Student: The target is a transcription elongation factor from Thermoprotei, possibly just one domain of it, and the binder is a nanobody. Where do they meet?

Target sequence: MGRRKKRRKIQKRVVRIPSVFQCPNCGSVSLSVEFSKADEPGYKTARISCGRCGLRAEYPSPVPDLYQAVDVYNKFIDLFEEGRIQVTFEKPSTGEGAAEEAGESGEGS

Starting nanobody: QLQLVESGGGLVQAGGSMRLSCAASRNIALMIRGWHRQAPGKQRELVAKIRGGGTDYADSVKGRFTISRDNTKNTVYLQMNSLKVEDTAVYYCAAATFRSNRVYWGQGTQVTVSS

Predicted structure:
């Protein structure tokens, strides 16, 4: 067991998919999906964020807790391309004068 | 309509093993499938799920429970080993599609682990 096996709960062996995907707004592989428990049994809520461009969205409805991040990502992409999901932007740290760039927000629909 | 029917529950001593089965009324090979449980007074929680070649487990059952499937019989299984009193719950089979956010549930089977 080399030392790469830290304390672990062996999650590494099914590790395959980190929840990091290509962002449809900036193209960087920095979009992640986070889940939180929903009130309805068997469901969870999903929040989407991009670490590069600051895109934020809440997926519009709870999803089955059986879903993985990729399942939500695929649905999010469809909604984003159709203009059917509300997104906001949190400034990730645009130290280069982005404060006054009014036209930087997405392409409009 | 999809119907899911669990079986295999019952009374078992702590440290024992039990296998639950979930029979589906139609082909569920392309669905995400899983087992949830609900102990008295608690919220229903996901225990295990399977999709394609991947499985995932709640931390509380990892290493003790194994989810598996037989797509030719439209059946999903939960093998539970090293059972603990805190595993006592009603266990529900669940399946979901990607075309809608609907979850299909079985009626549940009681698992009771006595010390």
């Amino acid at each position: 067991m080399g030392r790469r096996k830290k304390r672990r709960k062996i999650q590494k062996r099914v590790v395959r998919i980190p929840s990091v995907f290509q962002c449809p707004n900036c193209g960087s592989v920095s979009l992640s999906v986070e889940f939180s428990k929903a009130d309805e049994p068997g469901y969870k809520t999903a929040r989407i964020s991009c670490g590069r461009c600051g895109l934020r969205a809440e997926y519009p409805s709870p999803v089955p807790d059986l879903y993985q991040a990729v399942d939500v990502y695929n649905k999010f992409i469809d909604l984003f391309e159709e203009g059917r999901i509300q997104v906001t932007f949190e400034k990730p740290s645009t130290g280069e004068g982005a404060a006054e760039e009014a036209g930087e927000s997405g392409e409009g629909s | 309509q999809l119907q899911l029917v669990e079986s295999g529950g019952g009374l078992v001593q702590a440290g024992g093993s039990m296998r639950l089965s979930c029979a589906a009324s139609r082909n569920i090979a392309l669905m995400i499938r899983g087992w949830h449980r609900q102990a008295p007074g608690k919220q229903r929680e996901l225990v295990a799920k399977i999709r394609g070649g991947g499985t995932d487990y709640a931390d509380s059952v990892k290493g003790r429970f194994t989810i598996s499937r037989d797509n030719t019989k439209n059946t999903v299984y939960l093998q539970m080993n090293s059972l603990k009193v805190e595993d006592t719950a009603v266990y529900y089979c669940a399946a979901a599609t990607f075309r809608s956010n609907r979850v299909y549930w079985g009626q549940g089977t009681q698992v009771t682990v006595s010390s």

Tutor: Mainly along the target's loop from Tyr59 to Gln68, around Tyr43, and at helical Asp71 and Lys75. All structures and outcomes here are computed predictions about the interface, not measurements. Numbering is sequential along each chain, not an antibody scheme. Each step starts from the working design, the best so far.

Student: Would changing the binder's valine 103 to glutamate be worth keeping?

Tutor: No, predicted binding declines. In CDR3, Val103 rests against the target's Tyr43 and Pro64, and its backbone hydrogen-bonds to Tyr43. The variant cannot be placed reliably on the target. A charge probably suits this nonpolar patch poorly.

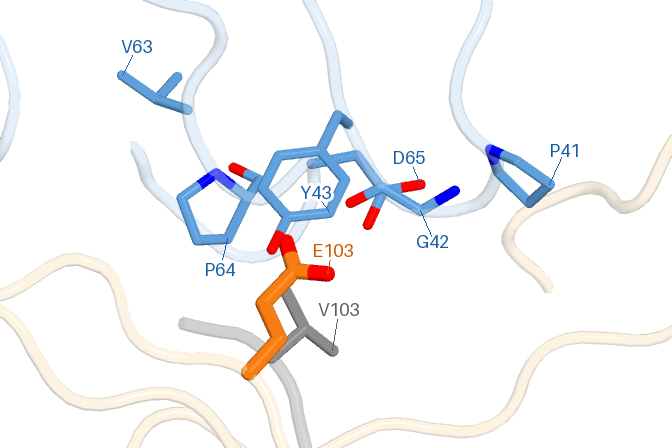
Valine 103 to glutamate, overlaid on the earlier pose near target Tyr43 and Pro64, with the old side chain gray, the new orange and the target blue. In every panel, a dashed line is a polar contact in that particular model; the description keeps to bonds found in a majority of the models.

Student: Is alanine 96 to valine better, worse or a tie?

Tutor: Worse, in the prediction. This CDR3 alanine sits against the target's Pro64. Valine gives no dependable structure, but its branches may be too bulky there.

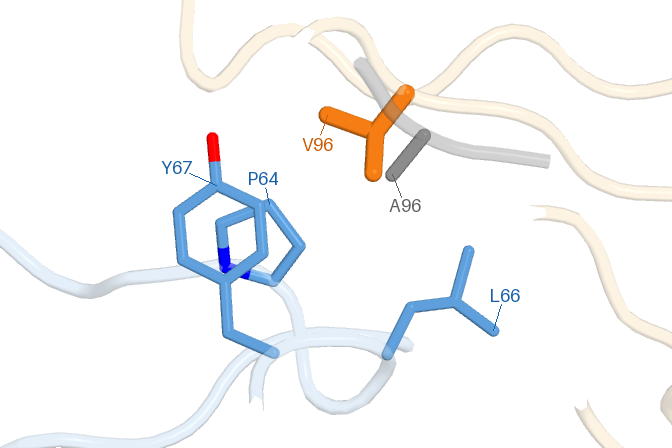
Alanine 96 to valine, near target Pro64, Leu66 and Tyr67.

Student: Imagine arginine 102 to threonine together with valine 103 to glutamate. How would affinity compare?

Tutor: It is predicted to be lower. Arg102, in CDR3, only grazes the target's Tyr43, and the variant's contacts are uncertain. Glutamate is already unfavorable alone, making it the likelier cause.

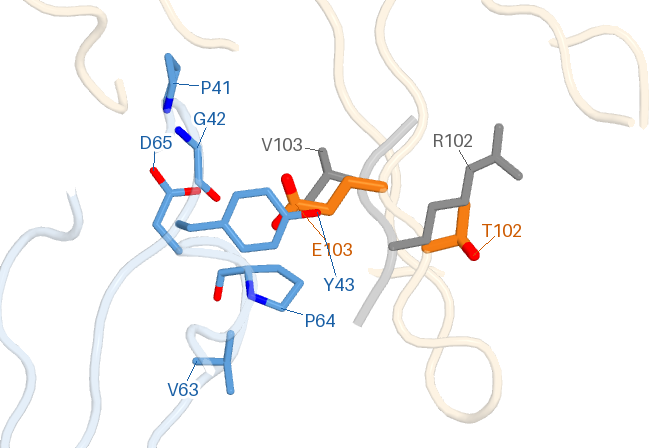
Arginine 102 to threonine and valine 103 to glutamate, overlaid on the earlier pose near target Tyr43 and Pro64.

Student: Would arginine 102 to threonine with valine 103 to tyrosine be worth adopting?

Tutor: No, modelled binding declines sharply, and no convincing complex emerges. Tyrosine can pack well, but its ring may not fit where valine meets the target's Tyr43 and Pro64.

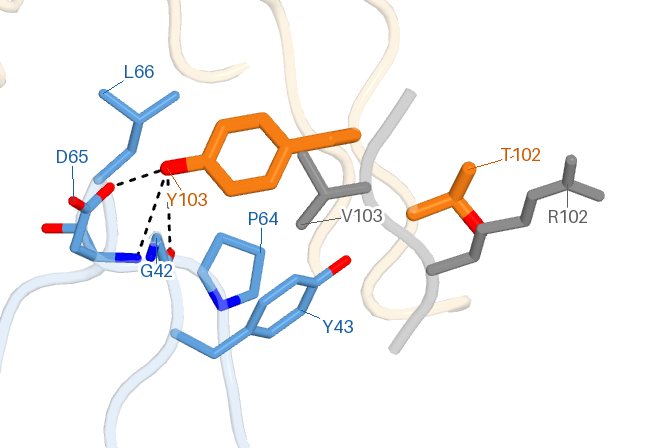
Arginine 102 to threonine and valine 103 to tyrosine, near target Tyr43 and Pro64.

Student: How would you tag arginine 102 to threonine alone?

Tutor: A predicted tie. Threonine brushes the target's Tyr43 as lightly as arginine does, which points to position 103 as the trouble in both pairs. The working design keeps Arg102.

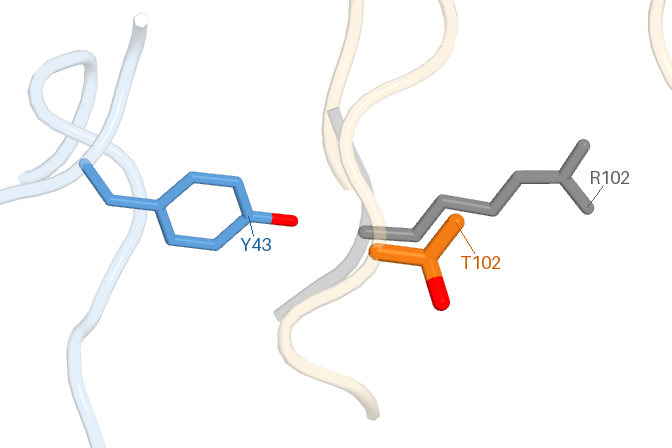
Arginine 102 to threonine, near target Tyr43.

Student: Suppose we change serine 100 to isoleucine and valine 103 to tryptophan. What happens to affinity?

Tutor: It is expected to be much lower. Ser100, in CDR3, makes a backbone hydrogen bond to the target's Tyr67, and the new contacts are unclear. Tryptophan may crowd valine's space, though this step cannot separate the two substitutions.

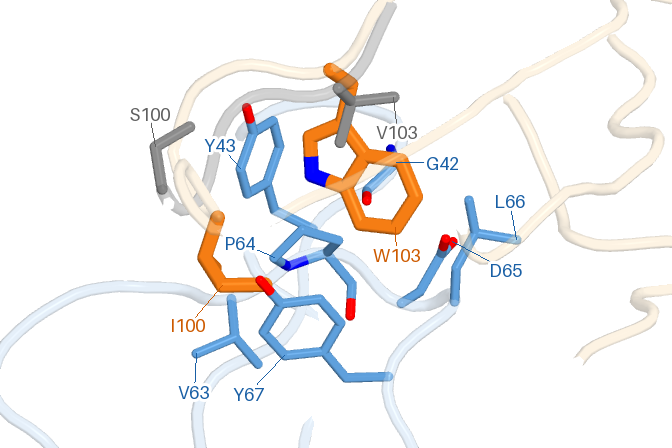
Serine 100 to isoleucine and valine 103 to tryptophan, overlaid on the earlier pose near target Tyr43, Pro64 and Tyr67.

Student: Is leucine 30 to tyrosine, in CDR1, worth keeping?

Tutor: No, computed binding weakens. Leu30 has no consistent contact with the target, and the variant's placement is uncertain, so contacts don't explain this result.

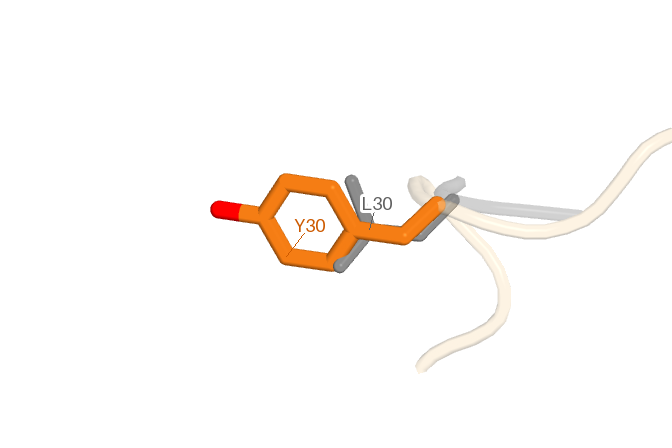
Leucine 30 to tyrosine, with no target residue close enough to draw.

Student: Better, worse or tie for arginine 51 to asparagine, in CDR2?

Tutor: A tie, as modelled. Arg51 hydrogen-bonds to the target's Gln68 and forms a salt bridge with Asp71, whereas asparagine merely skims Gln68. Those bonds may bring little net benefit, perhaps because water competes for them. Arg51 stays.

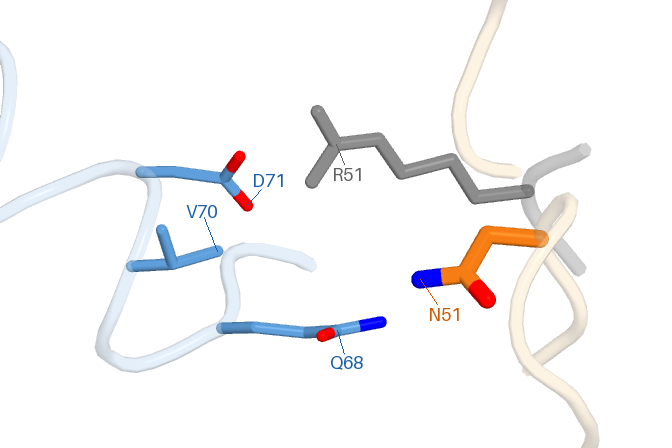
Arginine 51 to asparagine, near target Gln68 and Asp71.

Student: Picture asparagine 101 to glycine plus valine 103 to glutamate. How does affinity compare?

Tutor: It is predicted to be far lower. Asn101, in CDR3, hydrogen-bonds to the target's Tyr43, Ser61 and Pro62 backbone, and lies against Val63 and Pro64. The variant has no trustworthy arrangement. Glycine removes the side chain and may loosen the loop, compounding glutamate's cost.

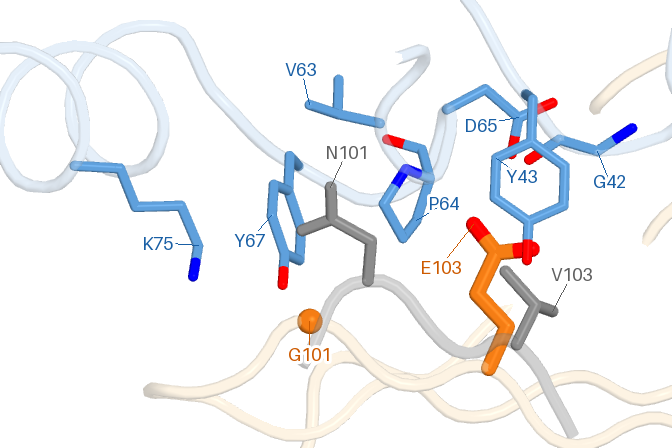
Asparagine 101 to glycine and valine 103 to glutamate, overlaid on the earlier pose near target Tyr43, Val63 and Pro64.

Student: Should we adopt isoleucine 32 to threonine with threonine 55 to glutamine?

Tutor: No, predicted binding drops. Ile32, in CDR1, nestles against the target's Leu66 and Tyr67, while Thr55, in CDR2, hardly reaches the target's Val14. The new contacts are unresolved. Weaker hydrophobic packing is plausible, but neither substitution is tested alone.

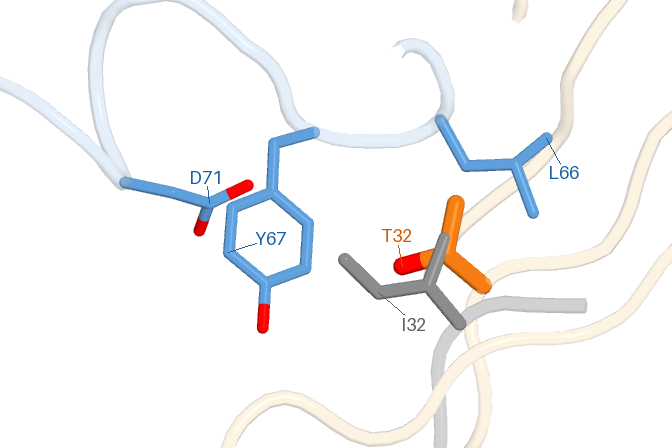
Isoleucine 32 to threonine, near target Leu66 and Tyr67.

Student: Which tag fits asparagine 101 to aspartate?

Tutor: Better, by prediction. The residue trades its contacts around the target's Tyr43 and Ser61 to Pro64 for hydrogen bonds to Tyr59 and Tyr67, packing against Tyr67 and Lys75, and a salt bridge with Lys75. Aspartate is similar in size but negative, and pairing with lysine probably helps outweigh the losses, which include the bond from binder Ser100 to target Tyr67. Asp101 joins the working design.

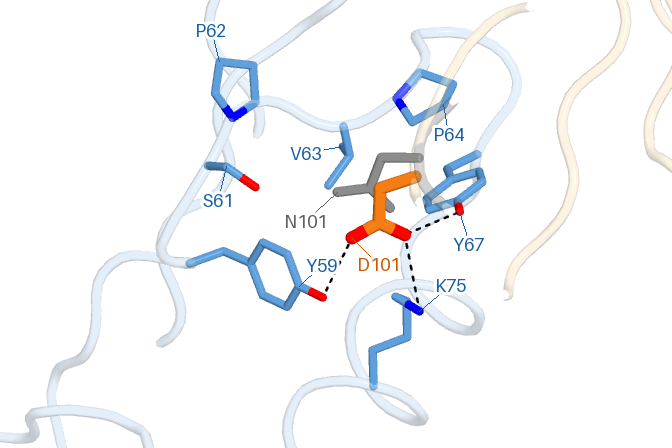
Asparagine 101 to aspartate, near target Tyr59, Tyr67 and Lys75.

Student: Imagine that design with threonine 97 to phenylalanine and aspartate 101 to isoleucine. Where does affinity go?

Tutor: Far lower, in the model. Thr97, in CDR3, bonds through its backbone to the target's Tyr67, and the variant finds no reliable position. Isoleucine cannot form the salt bridge with target Lys75, and phenylalanine may crowd the loop. Either could be responsible.

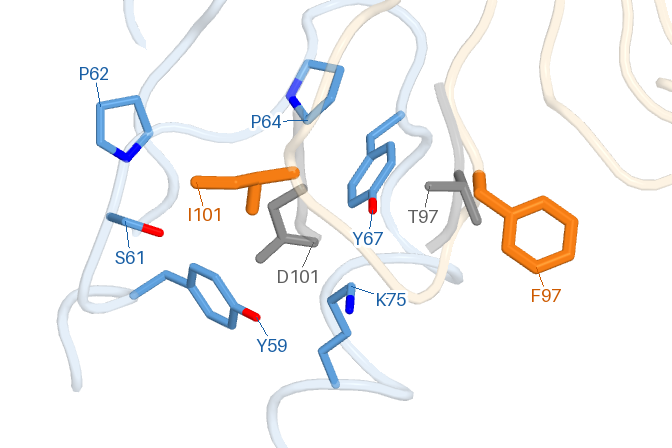
Threonine 97 to phenylalanine and aspartate 101 to isoleucine, near target Tyr67 and Lys75.

Student: Would threonine 97 to serine with phenylalanine 98 to leucine be worth keeping?

Tutor: Yes, predicted binding improves. Ser97 retains the backbone bond to the target's Tyr67. Leu98, like phenylalanine, leans on the target's Tyr67 and Asp71 and makes a backbone bond to Lys75. The binder's Ala96 now also meets target Leu66, so smaller side chains may let CDR3 settle closer. Both substitutions carry forward, with their separate effects unknown.

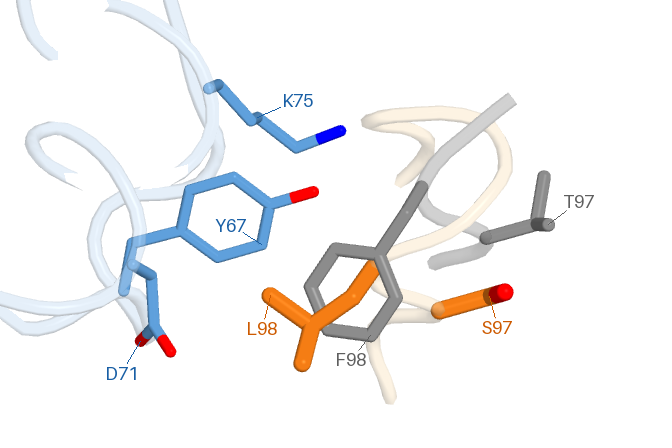
Threonine 97 to serine and phenylalanine 98 to leucine, near target Tyr67, Asp71 and Lys75.

Student: Is lysine 49 to glutamate with alanine 94 to tyrosine better, worse or a tie?

Tutor: Far worse, as computed. Lys49, in CDR2, hydrogen-bonds to the backbone of the target's Leu66 and Tyr67 and lies along Leu66, which CDR3's Ala94 only brushes. The target's Lys44 is close, so reversing the charge might seem attractive, yet no credible complex results. Glutamate cannot donate lysine's hydrogen bonds, and tyrosine may be too large.

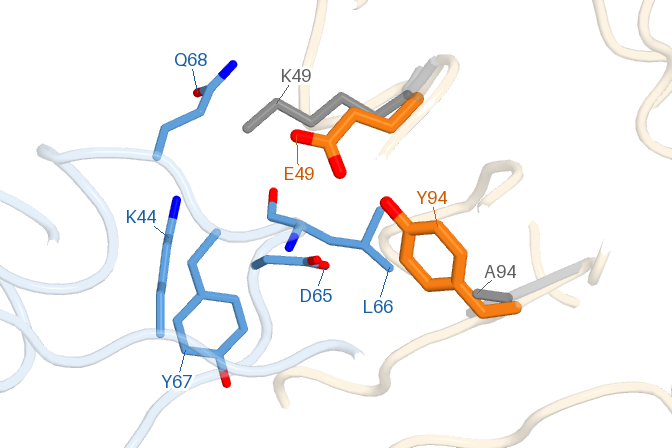
Lysine 49 to glutamate and alanine 94 to tyrosine, overlaid on the earlier pose near target Lys44, Leu66 and Tyr67.

Student: If the only difference is lysine 49 to phenylalanine, how does affinity compare?

Tutor: Predicted affinity is much lower, and the placement is doubtful. Phenylalanine removes the like charge near the target's Lys44, but its ring cannot replace the hydrogen bonds. Those bonds apparently matter more than the repulsion.

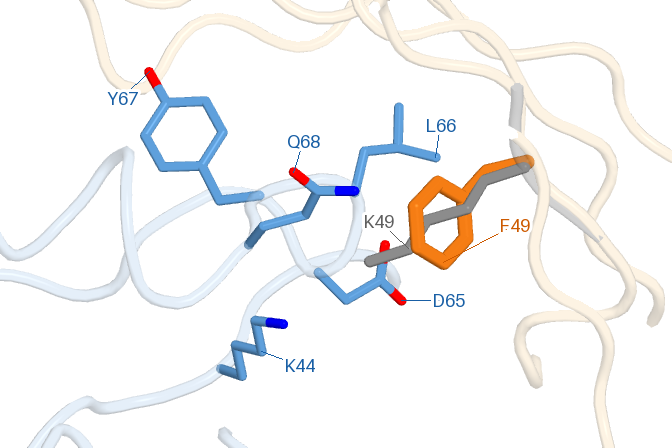
Lysine 49 to phenylalanine, overlaid on the earlier pose near target Lys44, Leu66 and Tyr67.

Student: Would you adopt arginine 33 to methionine with arginine 51 to histidine?

Tutor: Yes, modelled binding improves. Position 33, in CDR1, only grazes the target's Leu66 either way. His51 gives up the salt bridge with target Asp71 to pack against and hydrogen-bond with Gln68. The binder's Lys49 and Asp56 also gain hydrogen bonds to Gln68, and Lys49 adds one to the target's Asp65 backbone. This network may explain the gain, though neither substitution is isolated. Both are kept.

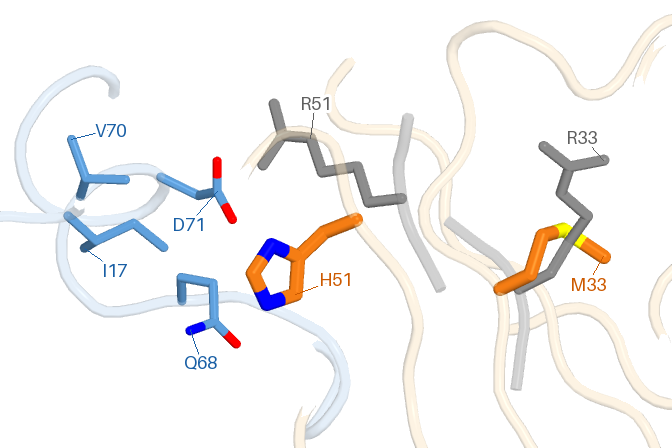
Arginine 33 to methionine and arginine 51 to histidine, near target Gln68 and Asp71.

Student: Which design ranks highest overall?

Tutor: The one carrying Met33, His51, Ser97, Leu98 and Asp101. It is predicted to bind far better than the start, with a confidently modelled interface.

Final sequence: QLQLVESGGGLVQAGGSMRLSCAASRNIALMIMGWHRQAPGKQRELVAKIHGGGTDYADSVKGRFTISRDNTKNTVYLQMNSLKVEDTAVYYCAAASLRSDRVYWGQGTQVTVSS

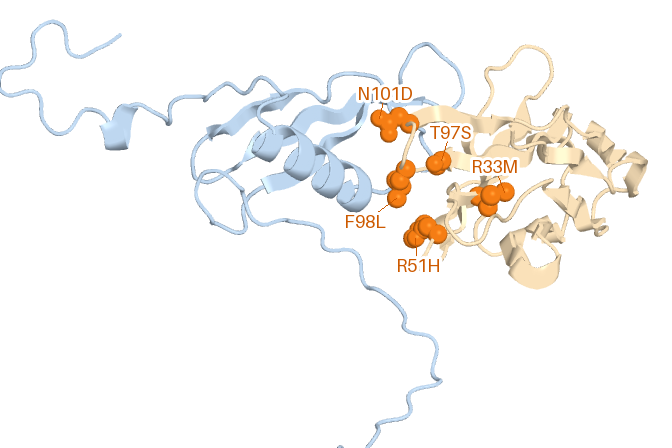
The whole final complex, with the target pale blue, the binder pale orange and side chains that differ from the start as orange spheres.

Student: What does this target want from a binder?

Tutor: The predictions favor modestly sized nonpolar side chains at binder positions 32, 96, 98 and 103, covering the target's Tyr43, Pro64, Leu66 and Tyr67, along with a small residue at 97. They also favor well-placed polar partners: Asp101 for the target's Lys75, Lys49 for the target's loop backbone, and His51 with Asp56 for its Gln68. In the framework, His36 and Leu46 meet the target's Asp65, though no step tests them.

They argue against glutamate or large rings at binder position 103, extra bulk at 96, tyrosine at 30 and replacing Lys49. Charge deserves judging site by site: the salt bridge to the target's Lys75 accompanies a predicted gain, while the one to its Asp71 appears dispensable.